The target is a DUF4288 domain-containing protein from Neptunomonas.

Target sequence: MNSLYRYLHVIAYQEQEGLPSVVKVSSADHSYEDAGTNVTCTASRYEFSDGAIICCTEESDDDENDALCAEYWLTYRVLEHPENVIEPAMKQFTNRCQQAFWLKMQAVSR

Starting antibody Fv, numbered sequentially along each chain: VH: EVQLQQSGAELVKPGASVKLSCTASGFSIKHPDFHWVKQRPEQGLEWIGRIDPLFGDIRYDPKFQGKATITADTSSNSAYLQVSSLTSEDTAVYYCARARYSGKPLLYWGQGTSVTVSS VL: DIQMTQTTSSLSASLGDRVTISCRASQDVEYNLNWYQQKPDGTVKLLIYYANNLHSGVPSRFSGSGSGTDYSLTISNLEQEDVATYFCQQLEEEIGTFGGGTKLEIK

The two are predicted to dock like this:
């Protein structure tokens, strides 16, 4: 029941019937310099109607690569579980294409 | 230059506690995850846990729950590992390591701190 | 917990050889698998991340492959500096479990 997919689907495609809804979103820019490289970082905190709290961190180097599947780290981490534990508690993608594909494949197996 | 400078070797008695430090230079410890790894003599690497200072999130391998305590102090740009109730099984080299991207590979490693527990 | 198994604990090979080091996870880790090199002096560095991405500055003779539960590190054209112990690590479920390591020696 408490698959991480269900929550990520709500984050990506908004509200769906039978899924927990997002009740609060807060985002912050946490970009930093790392050994002379600028790392663009956005951290978003999603609070869900069932008490789940999920963080999404989006990180990339400061370069000009606009390729659709360019390296772009997305990390989802469960900060607070609802009554029923969410599994997996963390999911990572190395680019936006991997995320989109994963969400599509999870929808088919639903 | 990114460096993780770890505290010096420790010789401690059974039953005591030890607190190891890892000081970062070339980056702030506020963002990337800091990890601690144990290696007993002639053994492999054991992941102890990590701290994400950004979200105040700390995670331990269940094997080390209650044995290890990980903290960070952003004012000194340092992470710490406390190992309590020391036994001969705690004799090891302890590494700190840092992921560049949250939850990612351990890109930068400290030099290790040797802890010897002797009776 | 996810268990990581490197069944070969020690491997001996000649300069110029191609060697493959295997790593098996107890469950699907969805490419969240890294490879590290630990030199005899204890120095550890990242080689491969996310199963098959070569970390910047790592020689191209290193490569990673695999999916699901089975992953491999391949070293082609073995050099003396490759004497080390090689560890896989998974980070799929917030616990960064390491394999037992494979010690590589050159004959």
């Amino acid at each position: 029941m408490n698959s991480l997919y269900r929550y990520l689907h709500v984050i990506a495609y908004q509200e769906q019937e039978g899924l927990p809804s997002v009740v609060k979103v807060s985002s912050a820019d946490h970009s930093y310099e790392d050994a002379g490289t600028n790392v663009t970082c956005t951290a978003s905190r999603y609070e869900f109607s069932d008490g789940a709290i999920i963080c999404c961190t989006e990180e990339s180097d400061d370069d000009e690569n606009d390729a659709l599947c360019a390296e772009y780290w997305l990390t989802y981490r469960v900060l607070e579980h609802p009554e029923n534990v969410i599994e997996p508690a963390m999911k990572q993608f190395t680019n936006r294409c991997q995320q989109a594909f994963w969400l599509k494949m999870q929808a088919v197996s639903r | 230059e990114v460096q993780l400078q770890q505290s010096g070797a420790e010789l401690v008695k059974p039953g005591a506690s030890v607190k190891l430090s890892c000081t970062a230079s070339g980056f702030s410890i506020k963002h990337p995850d800091f990890h601690w790894v144990k290696q007993r003599p002639e053994q492999g690497l054991e992941w102890i846990g990590r701290i994400d200072p950004l979200f105040g999130d700390i995670r331990y391998d269940p094997k080390f729950q209650g044995k290890a305590t990980i903290t960070a102090d952003t004012s000194s740009n340092s992470a710490y590992l406390q190992v309590s109730s020391l036994t001969s099984e705690d004799t090891a080299v302890y590494y700190c390591a840092r992921a560049r991207y949250s939850g990612k590979p351990l890109l930068y490693w400290g030099q290790g701190t040797s802890v010897t527990v002797s009776s | 917990d996810i268990q990581m198994t490197q069944t070969t604990s020690s491997l001996s090979a000649s300069l110029g050889d191609r060697v493959t080091i295997s790593c098996r996870a107890s469950q699907d880790v969805e490419y969240n698998l890294n490879w590290y090199q630990q030199k005899p002096d204890g120095t550890v560095k990242l080689l491969i991340y996310y199963a098959n991405n070569l970390h910047s500055g790592v020689p191209s003779r290193f490569s990673g492959s695999g999916s699901g539960t089975d992953y491999s590190l391949t070293i082609s054209n073995l050099e003396q500096e490759d004497v080390a112990t090689y560890f896989c690590q998974q980070l799929e479920e917030e616990i960064g479990t390491f394999g037992g390591g494979t010690k590589l020696e050159i004959k």

Every structure and outcome here is a model's prediction rather than an experimental measurement.

## Variant 1: a glycine, an arginine and a tyrosine

Set against the starting design, VH G26V, VH R50F and VL Y49I give weaker predicted binding. Originally, VL Y49 hydrogen-bonds to target E71 and rests against W73, VH R50 sits near the like-charged target R77, and VH G26 only grazes the surface. The variant has no reliable modelled pose, so the cause is unclear, though isoleucine cannot supply tyrosine's hydrogen bond.

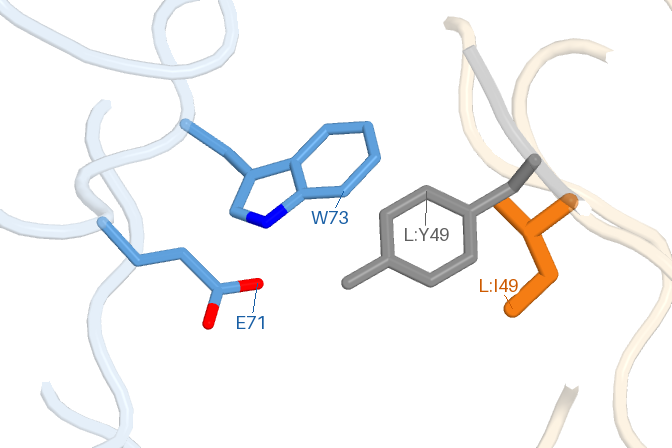
VL Y49I beside target E71 and W73, with the old side chain gray, the new one orange and target residues blue. Throughout, dashed lines are the polar contacts of just the one model drawn; only those that persist from model to model count as bonds in the text.

## Variant 2: neighbors in CDR-L3

For VL L91W and VL E92D, the predicted change in binding is negligible. Both original residues only brush the target around M90, and neither replacement makes a lasting contact, suggesting these side chains contribute little. The starting design remains the current lead.

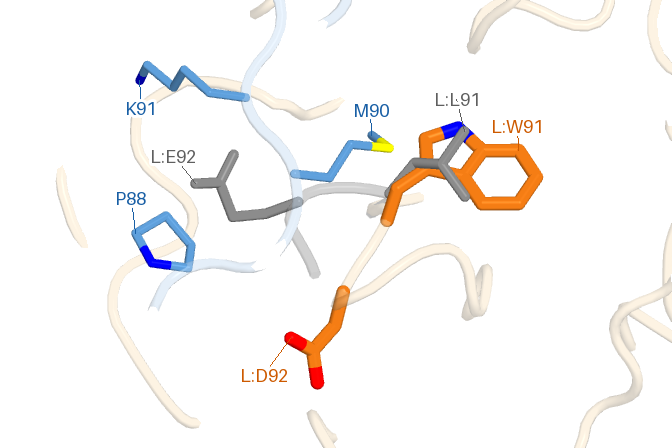
VL E92D and L91W near target P88, M90 and K91.

## Variant 3: two shorter side chains

VH H31S and VH R100N weaken predicted binding. VH H31 lies against target H30 and Y32, while VH R100 forms salt bridges with target D34 and D61. No dependable pose emerges, but the shorter, neutral replacements probably give up both packing and charge pairing.

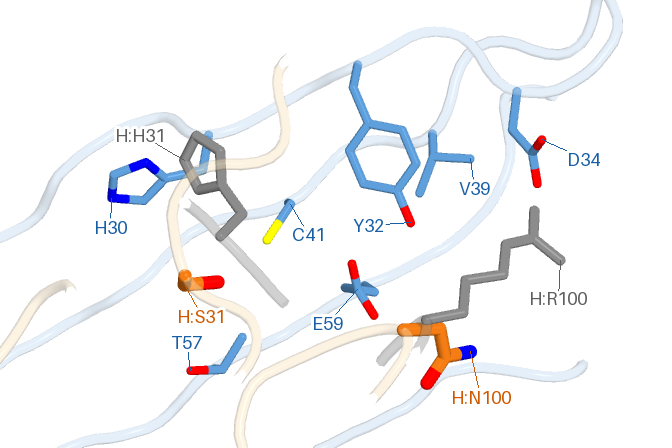
VH R100N and H31S with target H30, Y32, D34 and E59.

## Variant 4: CDR-H3 and CDR-L1

The outcome of VH Y101L and VL N32W is a large predicted gain in binding. VL N32 hardly reaches target Q92, whereas the tryptophan spreads across W73, Q92, F93 and T94. The VH leucine keeps tyrosine's packing on target E59 and W73 but loses its hydrogen bond to D61.

Covering that partly aromatic patch with a broad ring is a plausible source of the gain, although the edits are not tested separately. Both carry forward into the current lead.

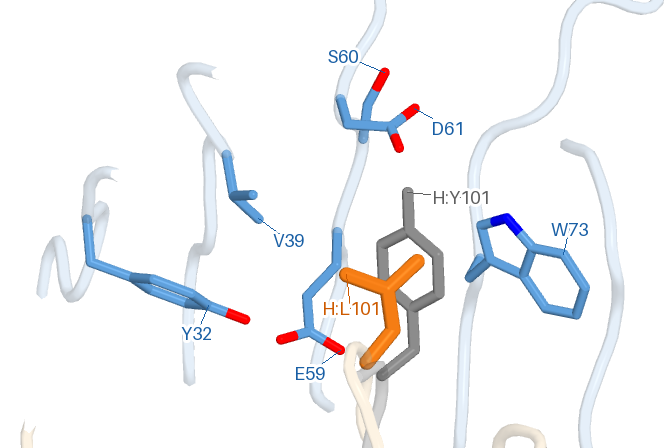
VH Y101L among target V39, E59, D61 and W73.

## Variant 5: the CDR2 loops

Against the current lead, VH L54V with VL N53R is indistinguishable in predicted binding. The VH valine meets target H30 just as leucine does. The VL arginine goes from asparagine's lack of steady contact to a salt bridge with target E71 and a hydrogen bond to T94. These new contacts bring no apparent benefit, and neither edit is kept.

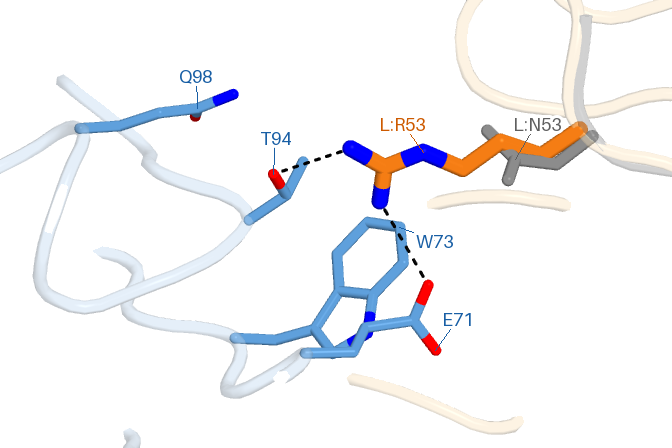
VL N53R with target E71, W73, T94 and Q98.

## Variant 6: three charged replacements

With VH D52E, VH G103K and VL E93D, predicted binding decreases. VH position 52 keeps its salt bridge to target R77, and VL position 93 still only skims target M90. The lysine puts a positive charge near R77 where glycine had none, and VH D33 loses its bridge to that arginine as VL E94 gains one. Disturbed charge pairing may be responsible.

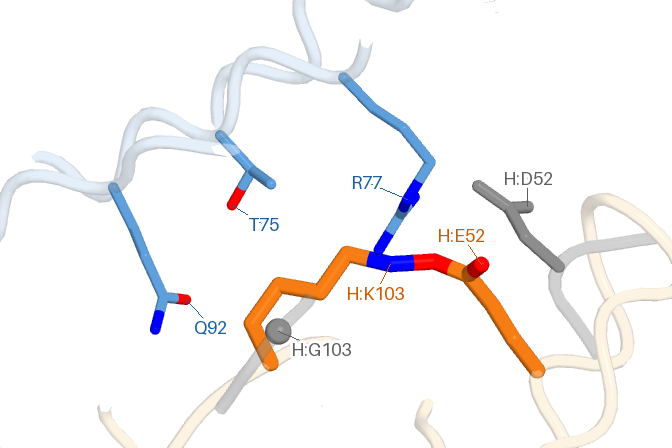
VH G103K and D52E around target T75, R77 and Q92.

## Variant 7: one ring out, one ring in

VH F55Q and VL E94W sharply weaken predicted binding. VH F55 covers target A43, C55 and L79, while glutamine reaches only C55. The VL tryptophan keeps glutamate's contact with target M90 and adds packing on R77. The likely cost is trading a nonpolar ring for a polar amide on a hydrophobic patch.

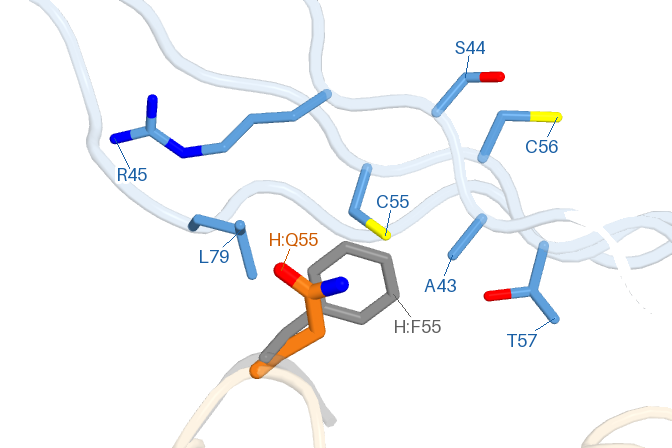
VH F55Q over target A43, C55 and L79.

## Variant 8: CDR-L1 and CDR-L3

The outcome of VL W32N and VL E93W is a large predicted loss of binding. Restoring asparagine swaps the packing across target W73, Q92, F93 and T94 for a hydrogen bond to Q92. The new tryptophan reaches target R77, A89 and M90, well beyond glutamate's light touch, yet the pair still falls short. This supports the value of VL W32 without isolating it.

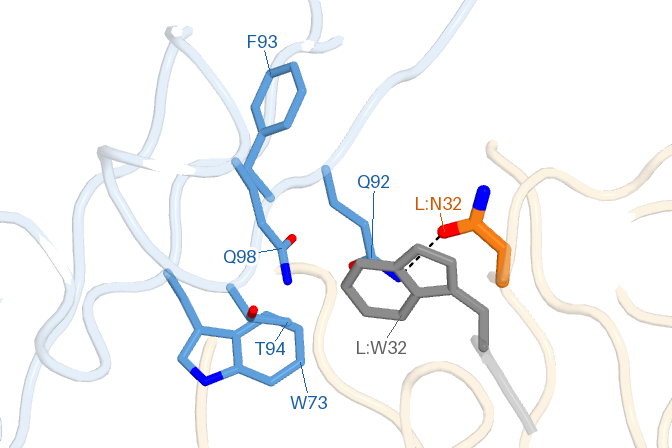
VL W32N facing target W73, Q92, F93 and T94.

## Variant 9: two charges and a ring

Compared with the current lead, VH D33N, VH R98A and VL W32K give far weaker predicted binding. They remove the charges that pair VH D33 with target R77 and VH R98 with target D34, along with the ring on the W73 patch. No trustworthy pose remains to show which matters most.

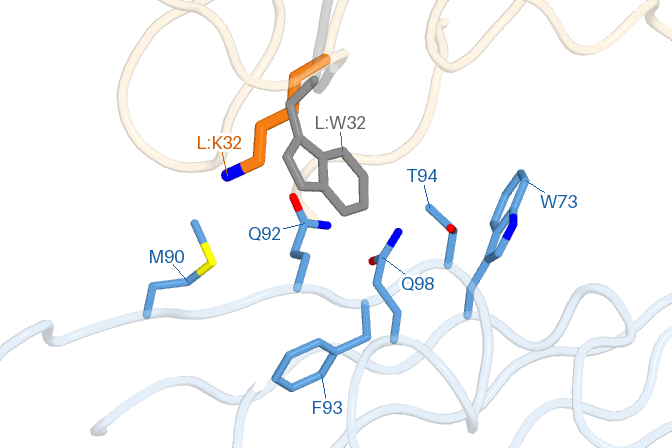
VL W32K near target W73, Q92, F93 and T94.

## Variant 10: two tyrosines

For VH R50Y and VH G103Y, the predicted change is a decrease in binding. VH R50 packs against target R77 despite their shared charge, and tyrosine mostly loses that contact. The other tyrosine only grazes target T75 and Q92, adding little over glycine. Any relief from repulsion seems insufficient to offset the cost of these edits.

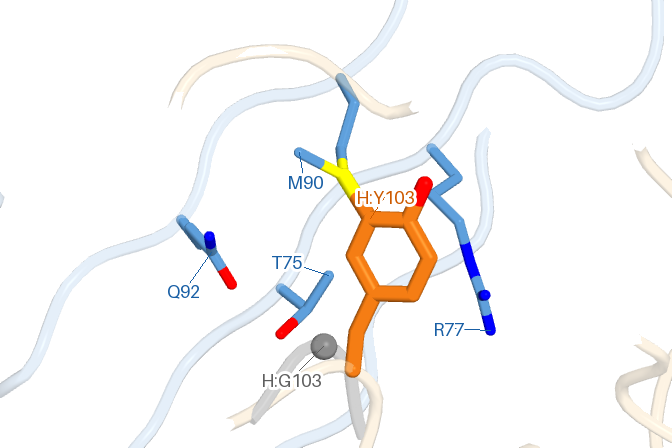
VH G103Y near target T75, R77, M90 and Q92.

## Variant 11: three separate loops

VH L54T, VH Y108W and VL E30D weaken predicted binding. Threonine keeps leucine's packing on target H30 and adds a hydrogen bond. However, tryptophan loses tyrosine's hydrogen bond to target D34, and the shorter aspartate loses glutamate's salt bridge to target K91. The whole pose also shifts, making blame hard to assign.

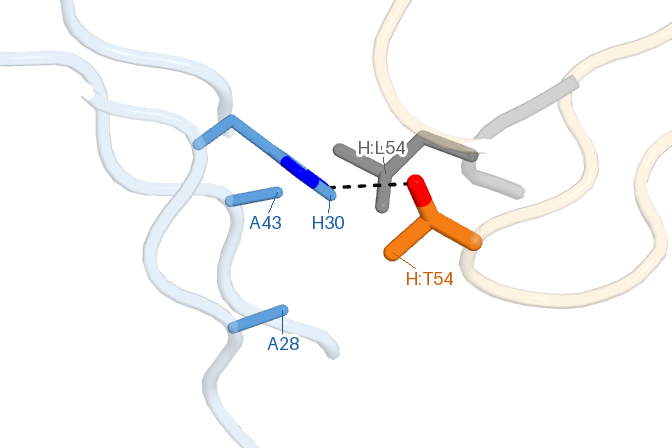
VH L54T with target A28, H30 and A43.

## Variant 12: CDR-H1 and CDR-L2

The outcome of VH K30T, VH P32F and VL N53R is a large gain in predicted binding. VH position 30 has no steady contact before or after. Phenylalanine settles against target Y32 and D34, which proline did not engage, and the VL arginine again pairs with target E71.

Since VL N53R brought no evident gain in variant 5, the new ring is the likelier contributor, though this is an inference. All three edits join the current lead.

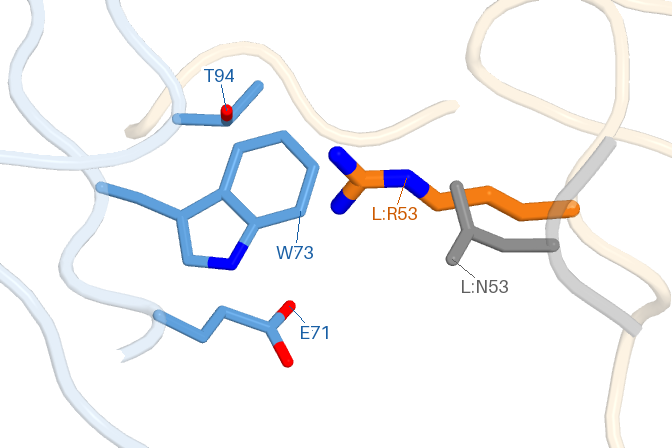
VL N53R beside target E71, W73 and T94.

## Variant 13: CDR-H3 and CDR-L2

Set against the current lead, VH G103S, VL Y50Q and VL R53V are far inferior in predicted binding. Serine trades glycine's backbone hydrogen bond with target T75 for contact with Q92. Glutamine still touches target T94 but drops tyrosine's hydrogen bond to Q98, and valine loses arginine's hold on target E71 and T94. These losses probably add up.

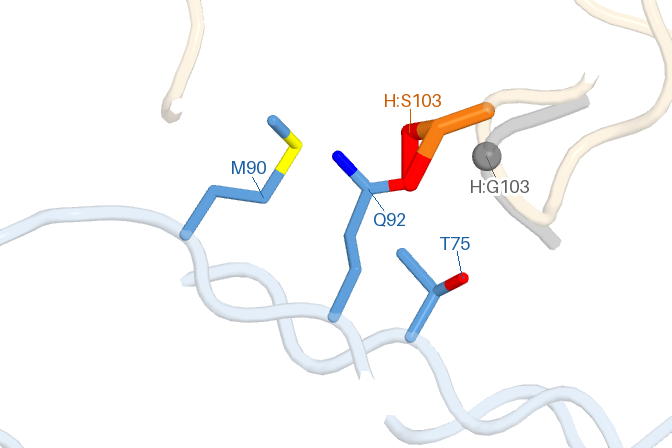
VH G103S with target T75, M90 and Q92.

## Variant 14: CDR-H1 and CDR-H3

With VH F32H, VH R100T and VH K104D, predicted binding falls steeply. Histidine keeps phenylalanine's contact with target Y32 but not D34. VH R100 and K104 both form salt bridges with target D61, and both bridges disappear. The aspartate still touches target W73, but its negative charge likely suits this acidic region poorly.

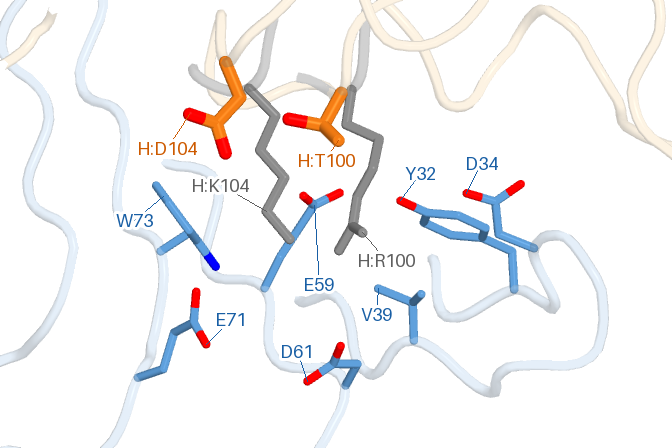
VH R100T and K104D near target D34, E59, D61 and W73.

## Variant 15: the CDR3 loops

VH R100T, VH G103K and VL E94D leave predicted binding essentially as it is. Threonine again loses the bridge to target D61. Lysine replaces glycine's backbone bond with packing on target T75 and R77, while the VL aspartate keeps contact with target M90 and gains a salt bridge to R77.

Gains may balance losses here, so neither VH R100 nor G103 appears indispensable. The current lead stays unchanged.

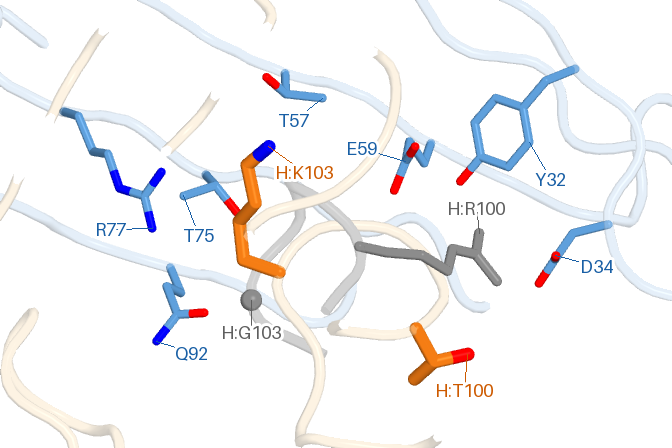
VH G103K and R100T with target D34, E59, T75 and R77.

## Variant 16: three modest swaps

The outcome of VH D33N, VH L54V and VL L91T is a gain in predicted binding. Valine preserves the packing on target H30, and threonine keeps the backbone hydrogen bond to target Q92. Asparagine gives up the salt bridge to target R77, but VH D57 forms one instead, and VH K104 switches from target D61 to E71. These contacts do not clearly explain the gain. All three edits are kept.

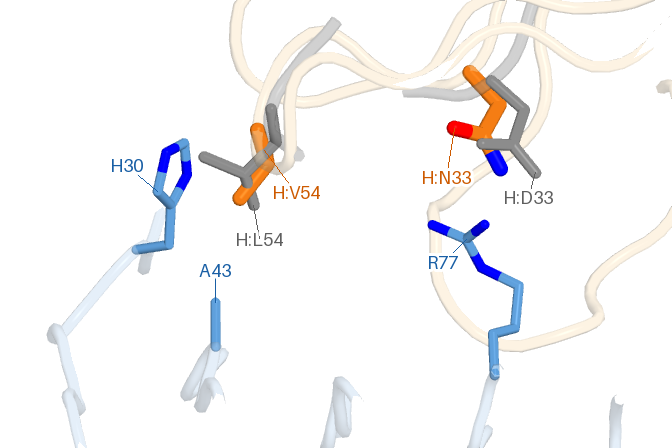
VH L54V and D33N with target H30, A43 and R77.

## The final design

Variant 16 is the best overall, with a confidently modelled interface and far stronger predicted binding than the start. It carries VH K30T, P32F, D33N, L54V and Y101L, plus VL N32W, N53R and L91T.

Final sequence: VH: EVQLQQSGAELVKPGASVKLSCTASGFSITHFNFHWVKQRPEQGLEWIGRIDPVFGDIRYDPKFQGKATITADTSSNSAYLQVSSLTSEDTAVYYCARARLSGKPLLYWGQGTSVTVSS VL: DIQMTQTTSSLSASLGDRVTISCRASQDVEYWLNWYQQKPDGTVKLLIYYANRLHSGVPSRFSGSGSGTDYSLTISNLEQEDVATYFCQQTEEEIGTFGGGTKLEIK

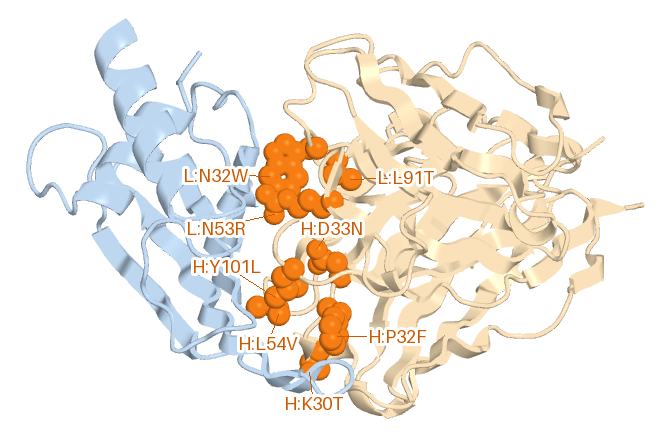
The final complex, with the target pale blue, the binder pale orange and changed side chains as orange spheres.

## What the target wants

The predictions favor aromatic rings in three places: VL W32 across target W73 and Q92 to T94, VH F32 against target Y32 and D34, and VH F55 over target A43, C55 and L79. Around them, VH H31 and a small nonpolar residue at VH 54 meet target H30, while VL Y49 and Y50 rest on target W73 and T94.

They also favor complementary charges. VH R98, R100 and K104 face the target's acidic D34, D61 and E71. Target R77 draws VH D52, VH D57 and VL E94, and target K91 pairs with VL E30.

Because edits always came in groups, these preferences are inferred. The modelled results argue against polar replacements for the three rings, a negative charge at VH 104, and stripping several polar contacts at once. Extra bulk is no general answer either: rings appear to help only where they find a suitable surface to cover.